Side-chain substitutions in a nanobody designed against YbeY

The target was the endoribonuclease YbeY from Actinomycetes: MSIDVANESGREVDENALVDLAGFVLGRLRIHPLAELSLLLVDEAAMTELHERWMDEPGPTDVLSFPMDELRPAPDEADEPQQGLLGDVVLCPQVAARQAHKAGHSPEQELELLCTHGILHLLGYDHAEPEEHTEMFGLQDELLREWRAGRGVATGSAGAGPGESGGETTP

The starting design was a nanobody (VHH): EVQLVESGGGVVQPGGSLRLSCVASRIIVKIRRMAWYRQTPGNQRDWLATILLSGPTVYADSVKGRFTVSRDNAKNTVYLQMNSLRPEDTALYYCRDRKDNYWGQGTLVTVSS

Residues are numbered sequentially along each chain, not by an antibody scheme. All structures and binding outcomes described here were predicted computationally, not measured.

The site spanned target strands bearing hydrophobic L40, F66 and V90 and acidic D4, E36 and D88, together with nearby loops and a helical stretch from A45 to W54. The nanobody met it with its three complementarity-determining loops (CDR1 to CDR3) and part of its framework. Each step altered the best design so far, called the template.

The first step, S54→W in CDR2, was predicted to be severely damaging. The serine had packed against target F66 and M68 and hydrogen-bonded to D88, whereas the variant had no reliable pose. A bulky indole probably could not fit that space.

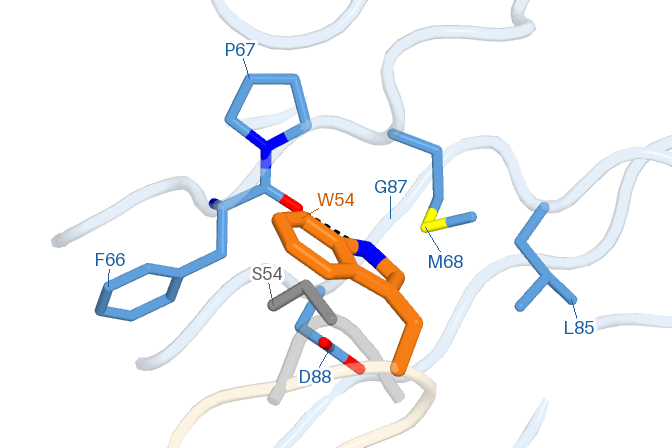
S54→W near target F66, M68 and D88, with the old side chain in gray, the new one in orange and target residues in blue. Dashes in these pictures mark polar contacts in a single prediction; some don't hold up in repeat predictions, and the text doesn't count them.

P56→Y, also in CDR2, was predicted to strengthen binding and became the template. Tyrosine lay against target W54 and F66, as proline had, perhaps covering these rings more fully. Elsewhere, binder T50, L53 and D61 gained contact with target L40, E36 and A45 respectively, while binder Y59 lost its backbone hydrogen bond to target E49.

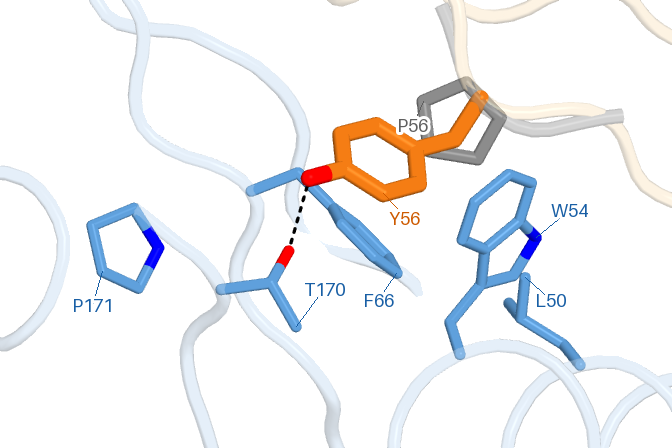
P56→Y beside target L50, W54 and F66.

The CDR2 pair T50→P and Y59→R greatly underperformed in silico. The threonine had rested on target L40 and the tyrosine on target R53, but the variant could not be placed with confidence. Proline may have distorted the backbone, or arginine may have repelled R53; the step did not separate these possibilities.

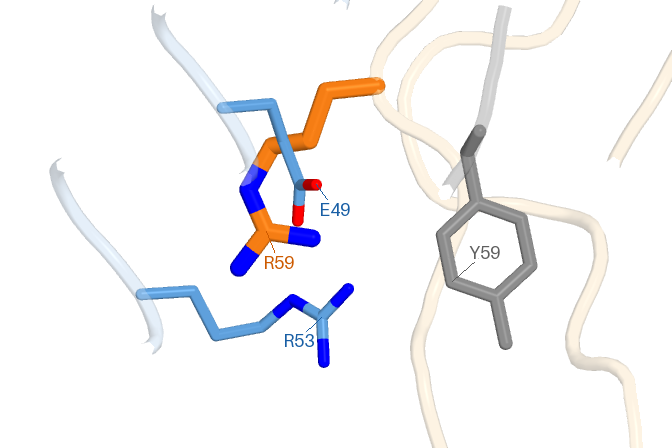
Y59→R near target E49 and R53, with the variant laid onto the earlier pose.

S54→Y was predicted to be strongly deleterious. No dependable pose replaced the serine's contact with target M68 and its hydrogen bonds to D88. As with tryptophan, a large ring seemed incompatible with so close an approach to the aspartate.

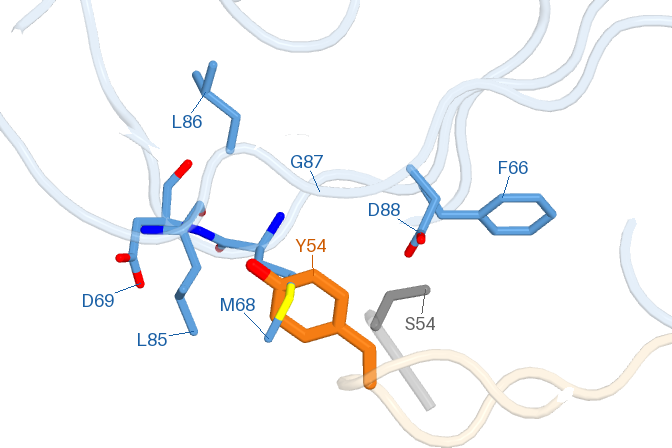
S54→Y near target F66, M68 and D88, with the variant laid onto the earlier pose.

Combining R33→E in CDR1 with L53→F in CDR2 was predicted to weaken binding greatly. Glutamate kept the arginine's hydrogen bond to target S38, but lost its salt bridge to D4 and brought negative charge close to D88. Phenylalanine retained the leucine's backbone bond to D88 and its packing on target S38 and M68. Charge repulsion was a plausible cause, although neither substitution was tested alone.

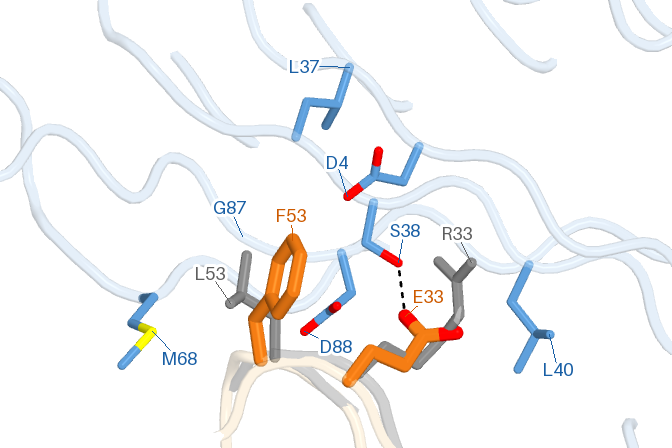
R33→E and L53→F among target D4, S38, M68 and D88.

In CDR3, K99→H fell far below the template in silico. The lysine had formed a salt bridge with target E15, and the variant's position was uncertain. Histidine, shorter and mostly uncharged, was probably a poor replacement beside an acidic surface.

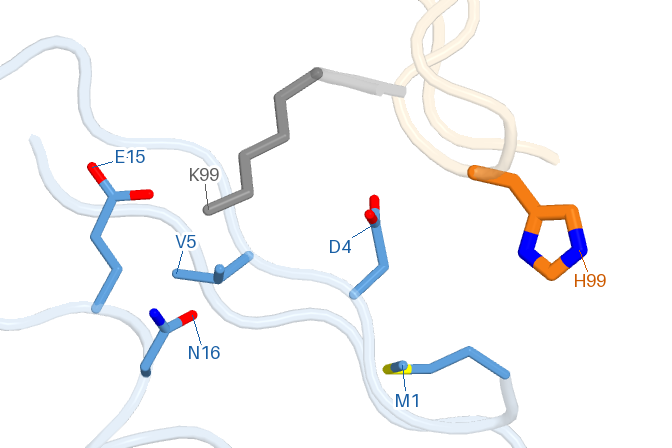
K99→H near target D4 and E15, with the variant laid onto the earlier pose.

Y59→I was predicted to be highly damaging. The tyrosine had packed on target R53, and isoleucine yielded no trustworthy pose. An aromatic face can lie against arginine in a way that a branched aliphatic chain cannot, which might also have mattered in the earlier pair containing Y59→R.

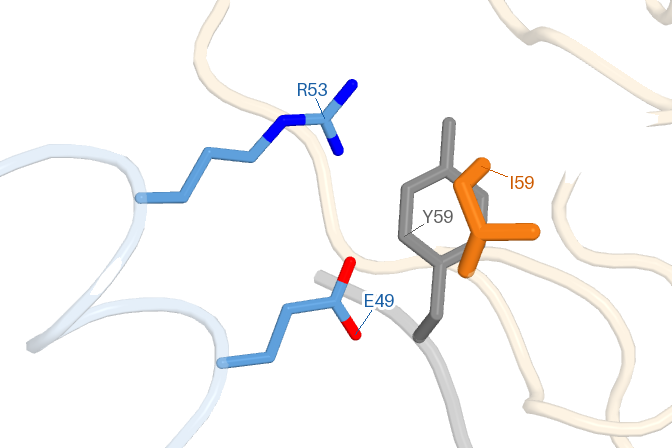
Y59→I beside target E49 and R53.

The CDR3 substitution R98→Q outperformed the template in silico and was carried forward. Arginine had only grazed target M1 and D4, whereas glutamine packed on A6 and hydrogen-bonded to E8. Binder R96 also gained a salt bridge to E8, and binder K99 left target E15 to rest on D4. The shorter polar side chain apparently let the loop settle around E8.

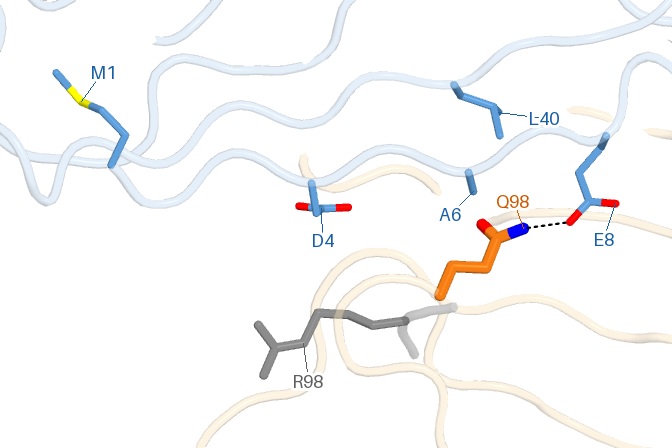
R98→Q near target D4, A6 and E8.

R33→L was predicted to be neutral, and the template was kept. Arginine's salt bridge to target D4 and hydrogen bonds to S38 and L39 gave way to packing on D4 and S38 and a backbone bond to D4. Positive charge thus appeared dispensable here, with nonpolar contact perhaps compensating.

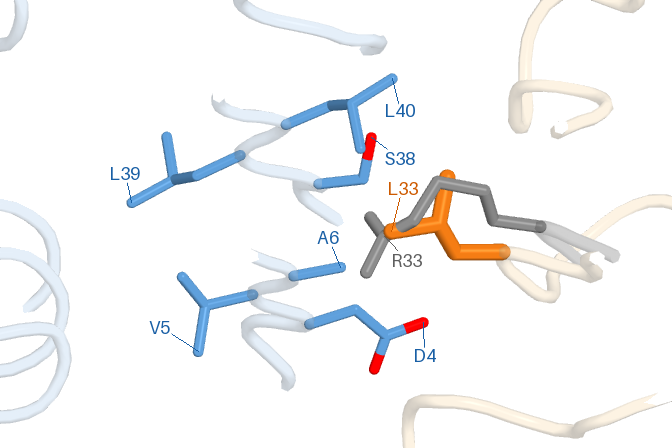
R33→L beside target D4, S38 and L39.

K99→N was predicted to weaken binding. Both side chains packed on target D4, so the contacts did not explain the difference. As with histidine, loss of positive charge near acidic residues may have contributed.

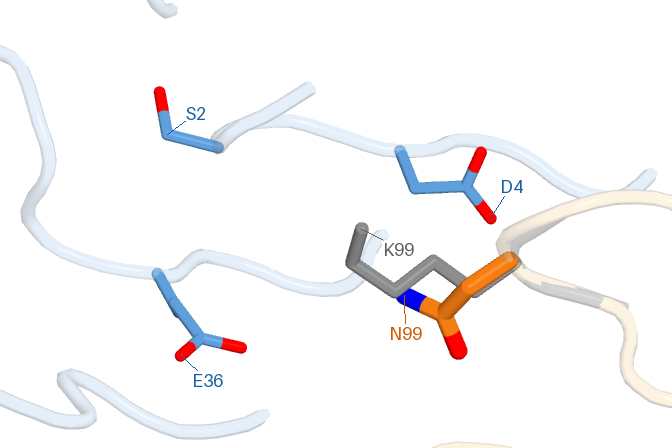
K99→N near target S2, D4 and E36.

L53→I was predicted to be tolerated, without advantage, and was not retained. Isoleucine preserved the packing on target S38, M68 and G87 and the backbone bond to D88, against which it also packed. Binder R33 lost its bond to the target L39 backbone, but the two isomers seemed largely interchangeable.

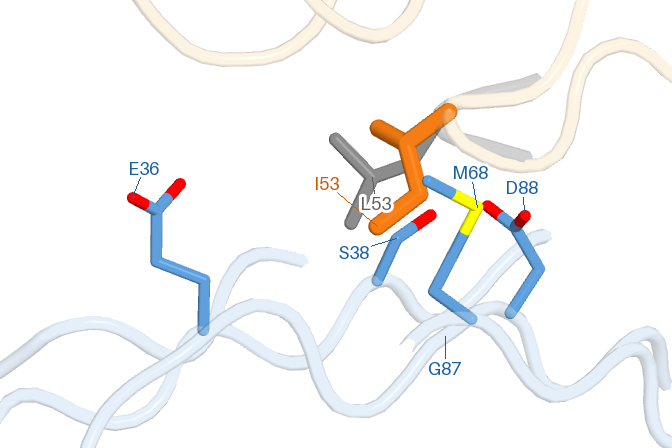
L53→I among target S38, M68, G87 and D88.

The neighboring substitution L52→E was predicted to be severely deleterious. Leucine had nestled against target L40, F66, D88 and V90, and the variant lacked a credible pose. Glutamate would presumably have buried a charge among hydrophobic groups, next to another carboxylate.

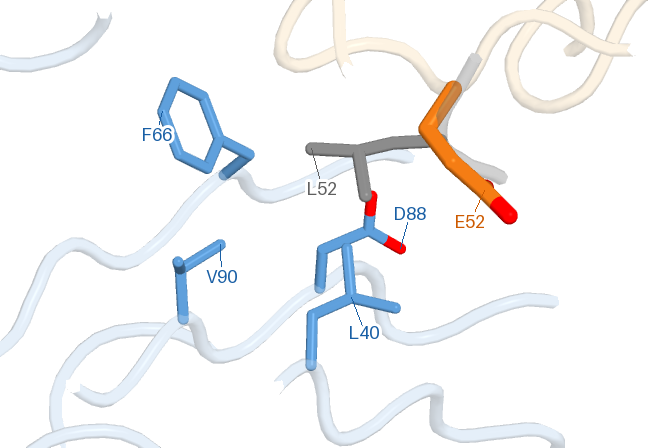
L52→E among target L40, F66, D88 and V90.

L52→H underperformed by a wide margin in silico, also with no settled pose. Even without a full charge, a flat, polar ring probably could not reproduce leucine's fit against target L40, F66 and V90.

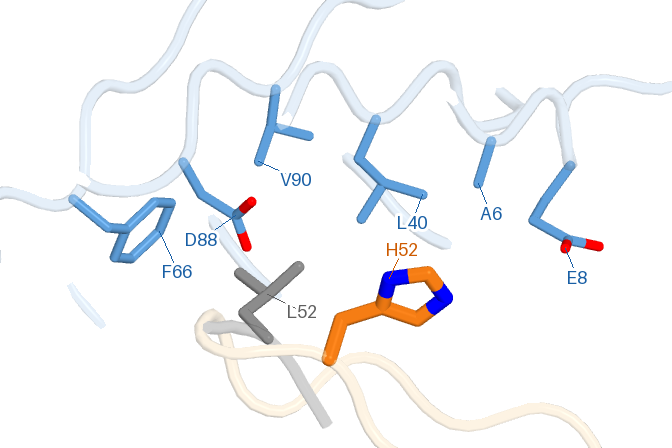
L52→H near target L40, F66, D88 and V90.

Together, T50→E and Y56→Q were predicted to weaken binding sharply. The original residues had covered target L40 and the W54 and F66 rings respectively, and no convincing complex emerged without them. Both substitutions increased polarity against hydrophobic surface, so either could have been responsible.

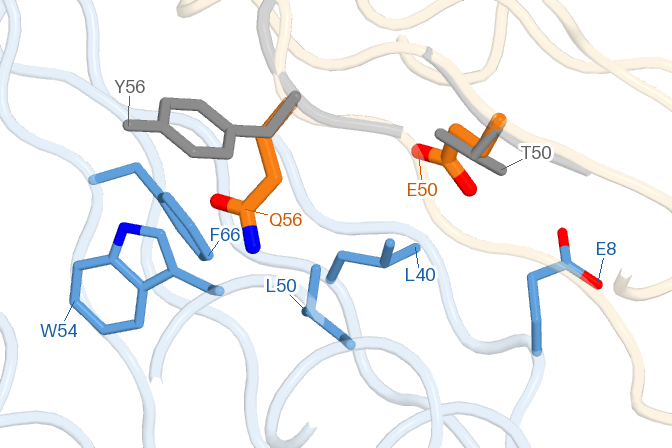
T50→E and Y56→Q near target L40, W54 and F66, with the variant laid onto the earlier pose.

L53→K with K99→F was predicted to be very damaging. The new lysine formed salt bridges with target D4 and E36 but gave up the leucine's packing on M68 and G87, and binder R32 lost its own bridge to E36. Phenylalanine packed on D4 as K99 had, without the charge. Whichever substitution dominated, the new ion pairs did not offset the cost.

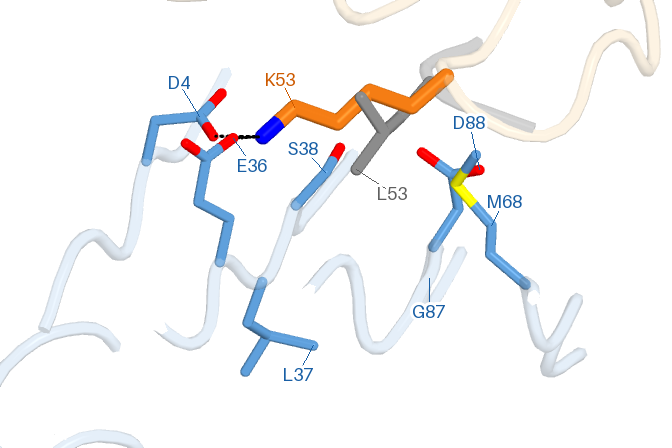
L53→K among target D4, E36, M68 and D88.

I31→T in CDR1, made together with Y56→V, was predicted to be beneficial, and this variant became the template. Threonine just brushed target E36, where isoleucine had made no stable contact, and valine kept the packing on W54 and F66. Binder K99 replaced binder R32 as the salt-bridge partner of E36, and binder V58 reached target L40, while binder L52 and L53 lost contact with target V90 and M68 respectively. Neither substitution could be credited alone, but position 56 evidently did not need a ring.

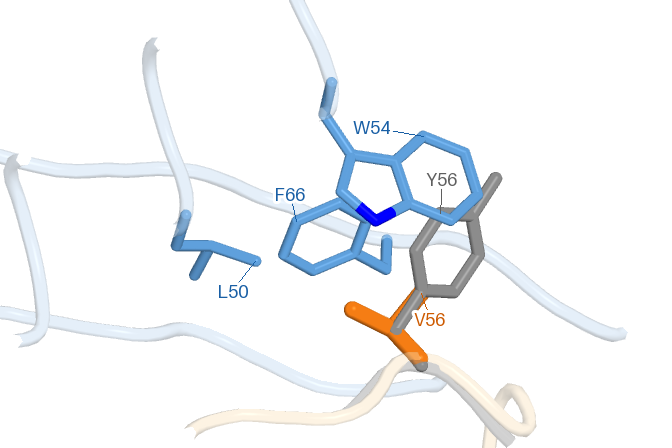
Y56→V beside target L50, W54 and F66.

T50→F underperformed in silico. Phenylalanine kept the contact with target L40 and reached E8, but binder R96 lost its salt bridge to E8, binder L52 its packing on target F66, and binder W47 its packing on target A46. The larger side chain may have pushed its neighbors out of place.

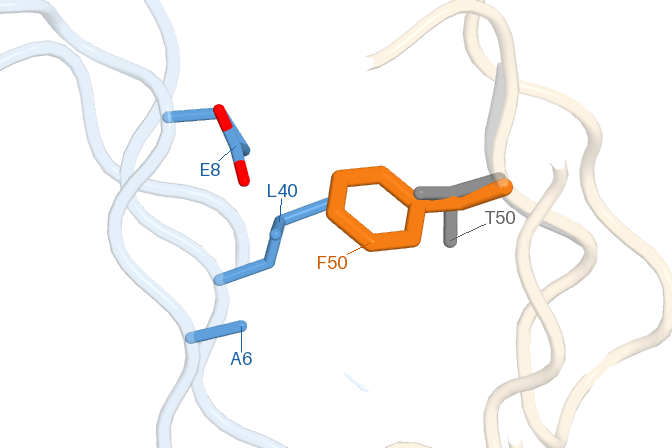
T50→F near target A6, E8 and L40.

L52→Y was predicted to be strongly deleterious. The leucine had packed on target L40, F66 and D88, and tyrosine gave no reliable arrangement. Together with the glutamate and histidine results, this suggested a space suited to a compact aliphatic side chain.

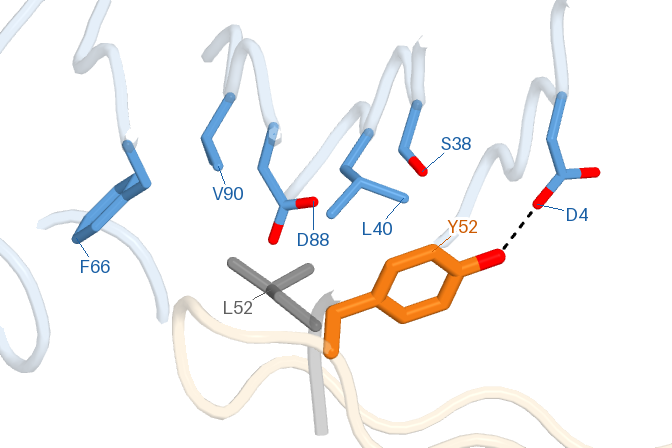
L52→Y among target L40, F66, D88 and V90.

The best design overall was therefore the one produced by I31→T and Y56→V. It differed from the start by I31→T, P56→V and R98→Q, far outperformed it in silico, and had a confidently predicted interface.

Its sequence was: EVQLVESGGGVVQPGGSLRLSCVASRIIVKTRRMAWYRQTPGNQRDWLATILLSGVTVYADSVKGRFTVSRDNAKNTVYLQMNSLRPEDTALYYCRDQKDNYWGQGTLVTVSS

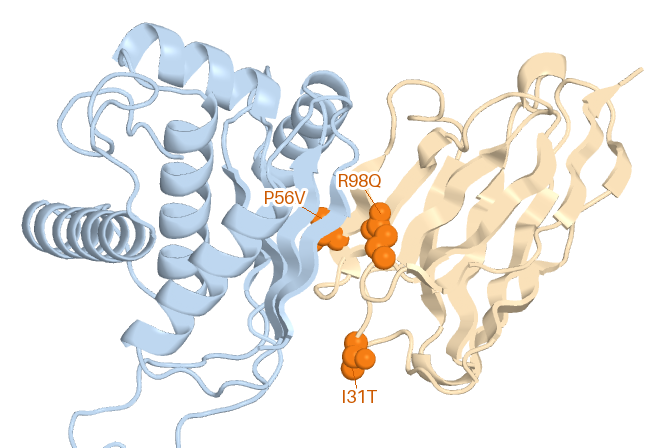
The final complex, with the target in pale blue, the binder in pale orange and side chains that differ from the start as orange spheres.

The predictions favored a binder anchored through CDR2, with leucine at 52 against target L40 and F66, leucine or isoleucine at 53, and a small serine at 54 hydrogen-bonding to target D88. They also favored threonine at 50 on target L40, valine or tyrosine at 56 on target W54 and F66, and tyrosine at 59 against target R53. Around the acidic residues, the preferred arrangement was glutamine at 98 and arginine at 96 engaging target E8, with lysine at 99 near target D4 and E36; position 33 accepted arginine or leucine. The predictions argued against aromatic bulk at 50, 52 and 54, polar or charged groups at 52, and loss of Y59 or K99. Less certainly, because the evidence came from paired substitutions, they also disfavored acidic residues at 33 and 50.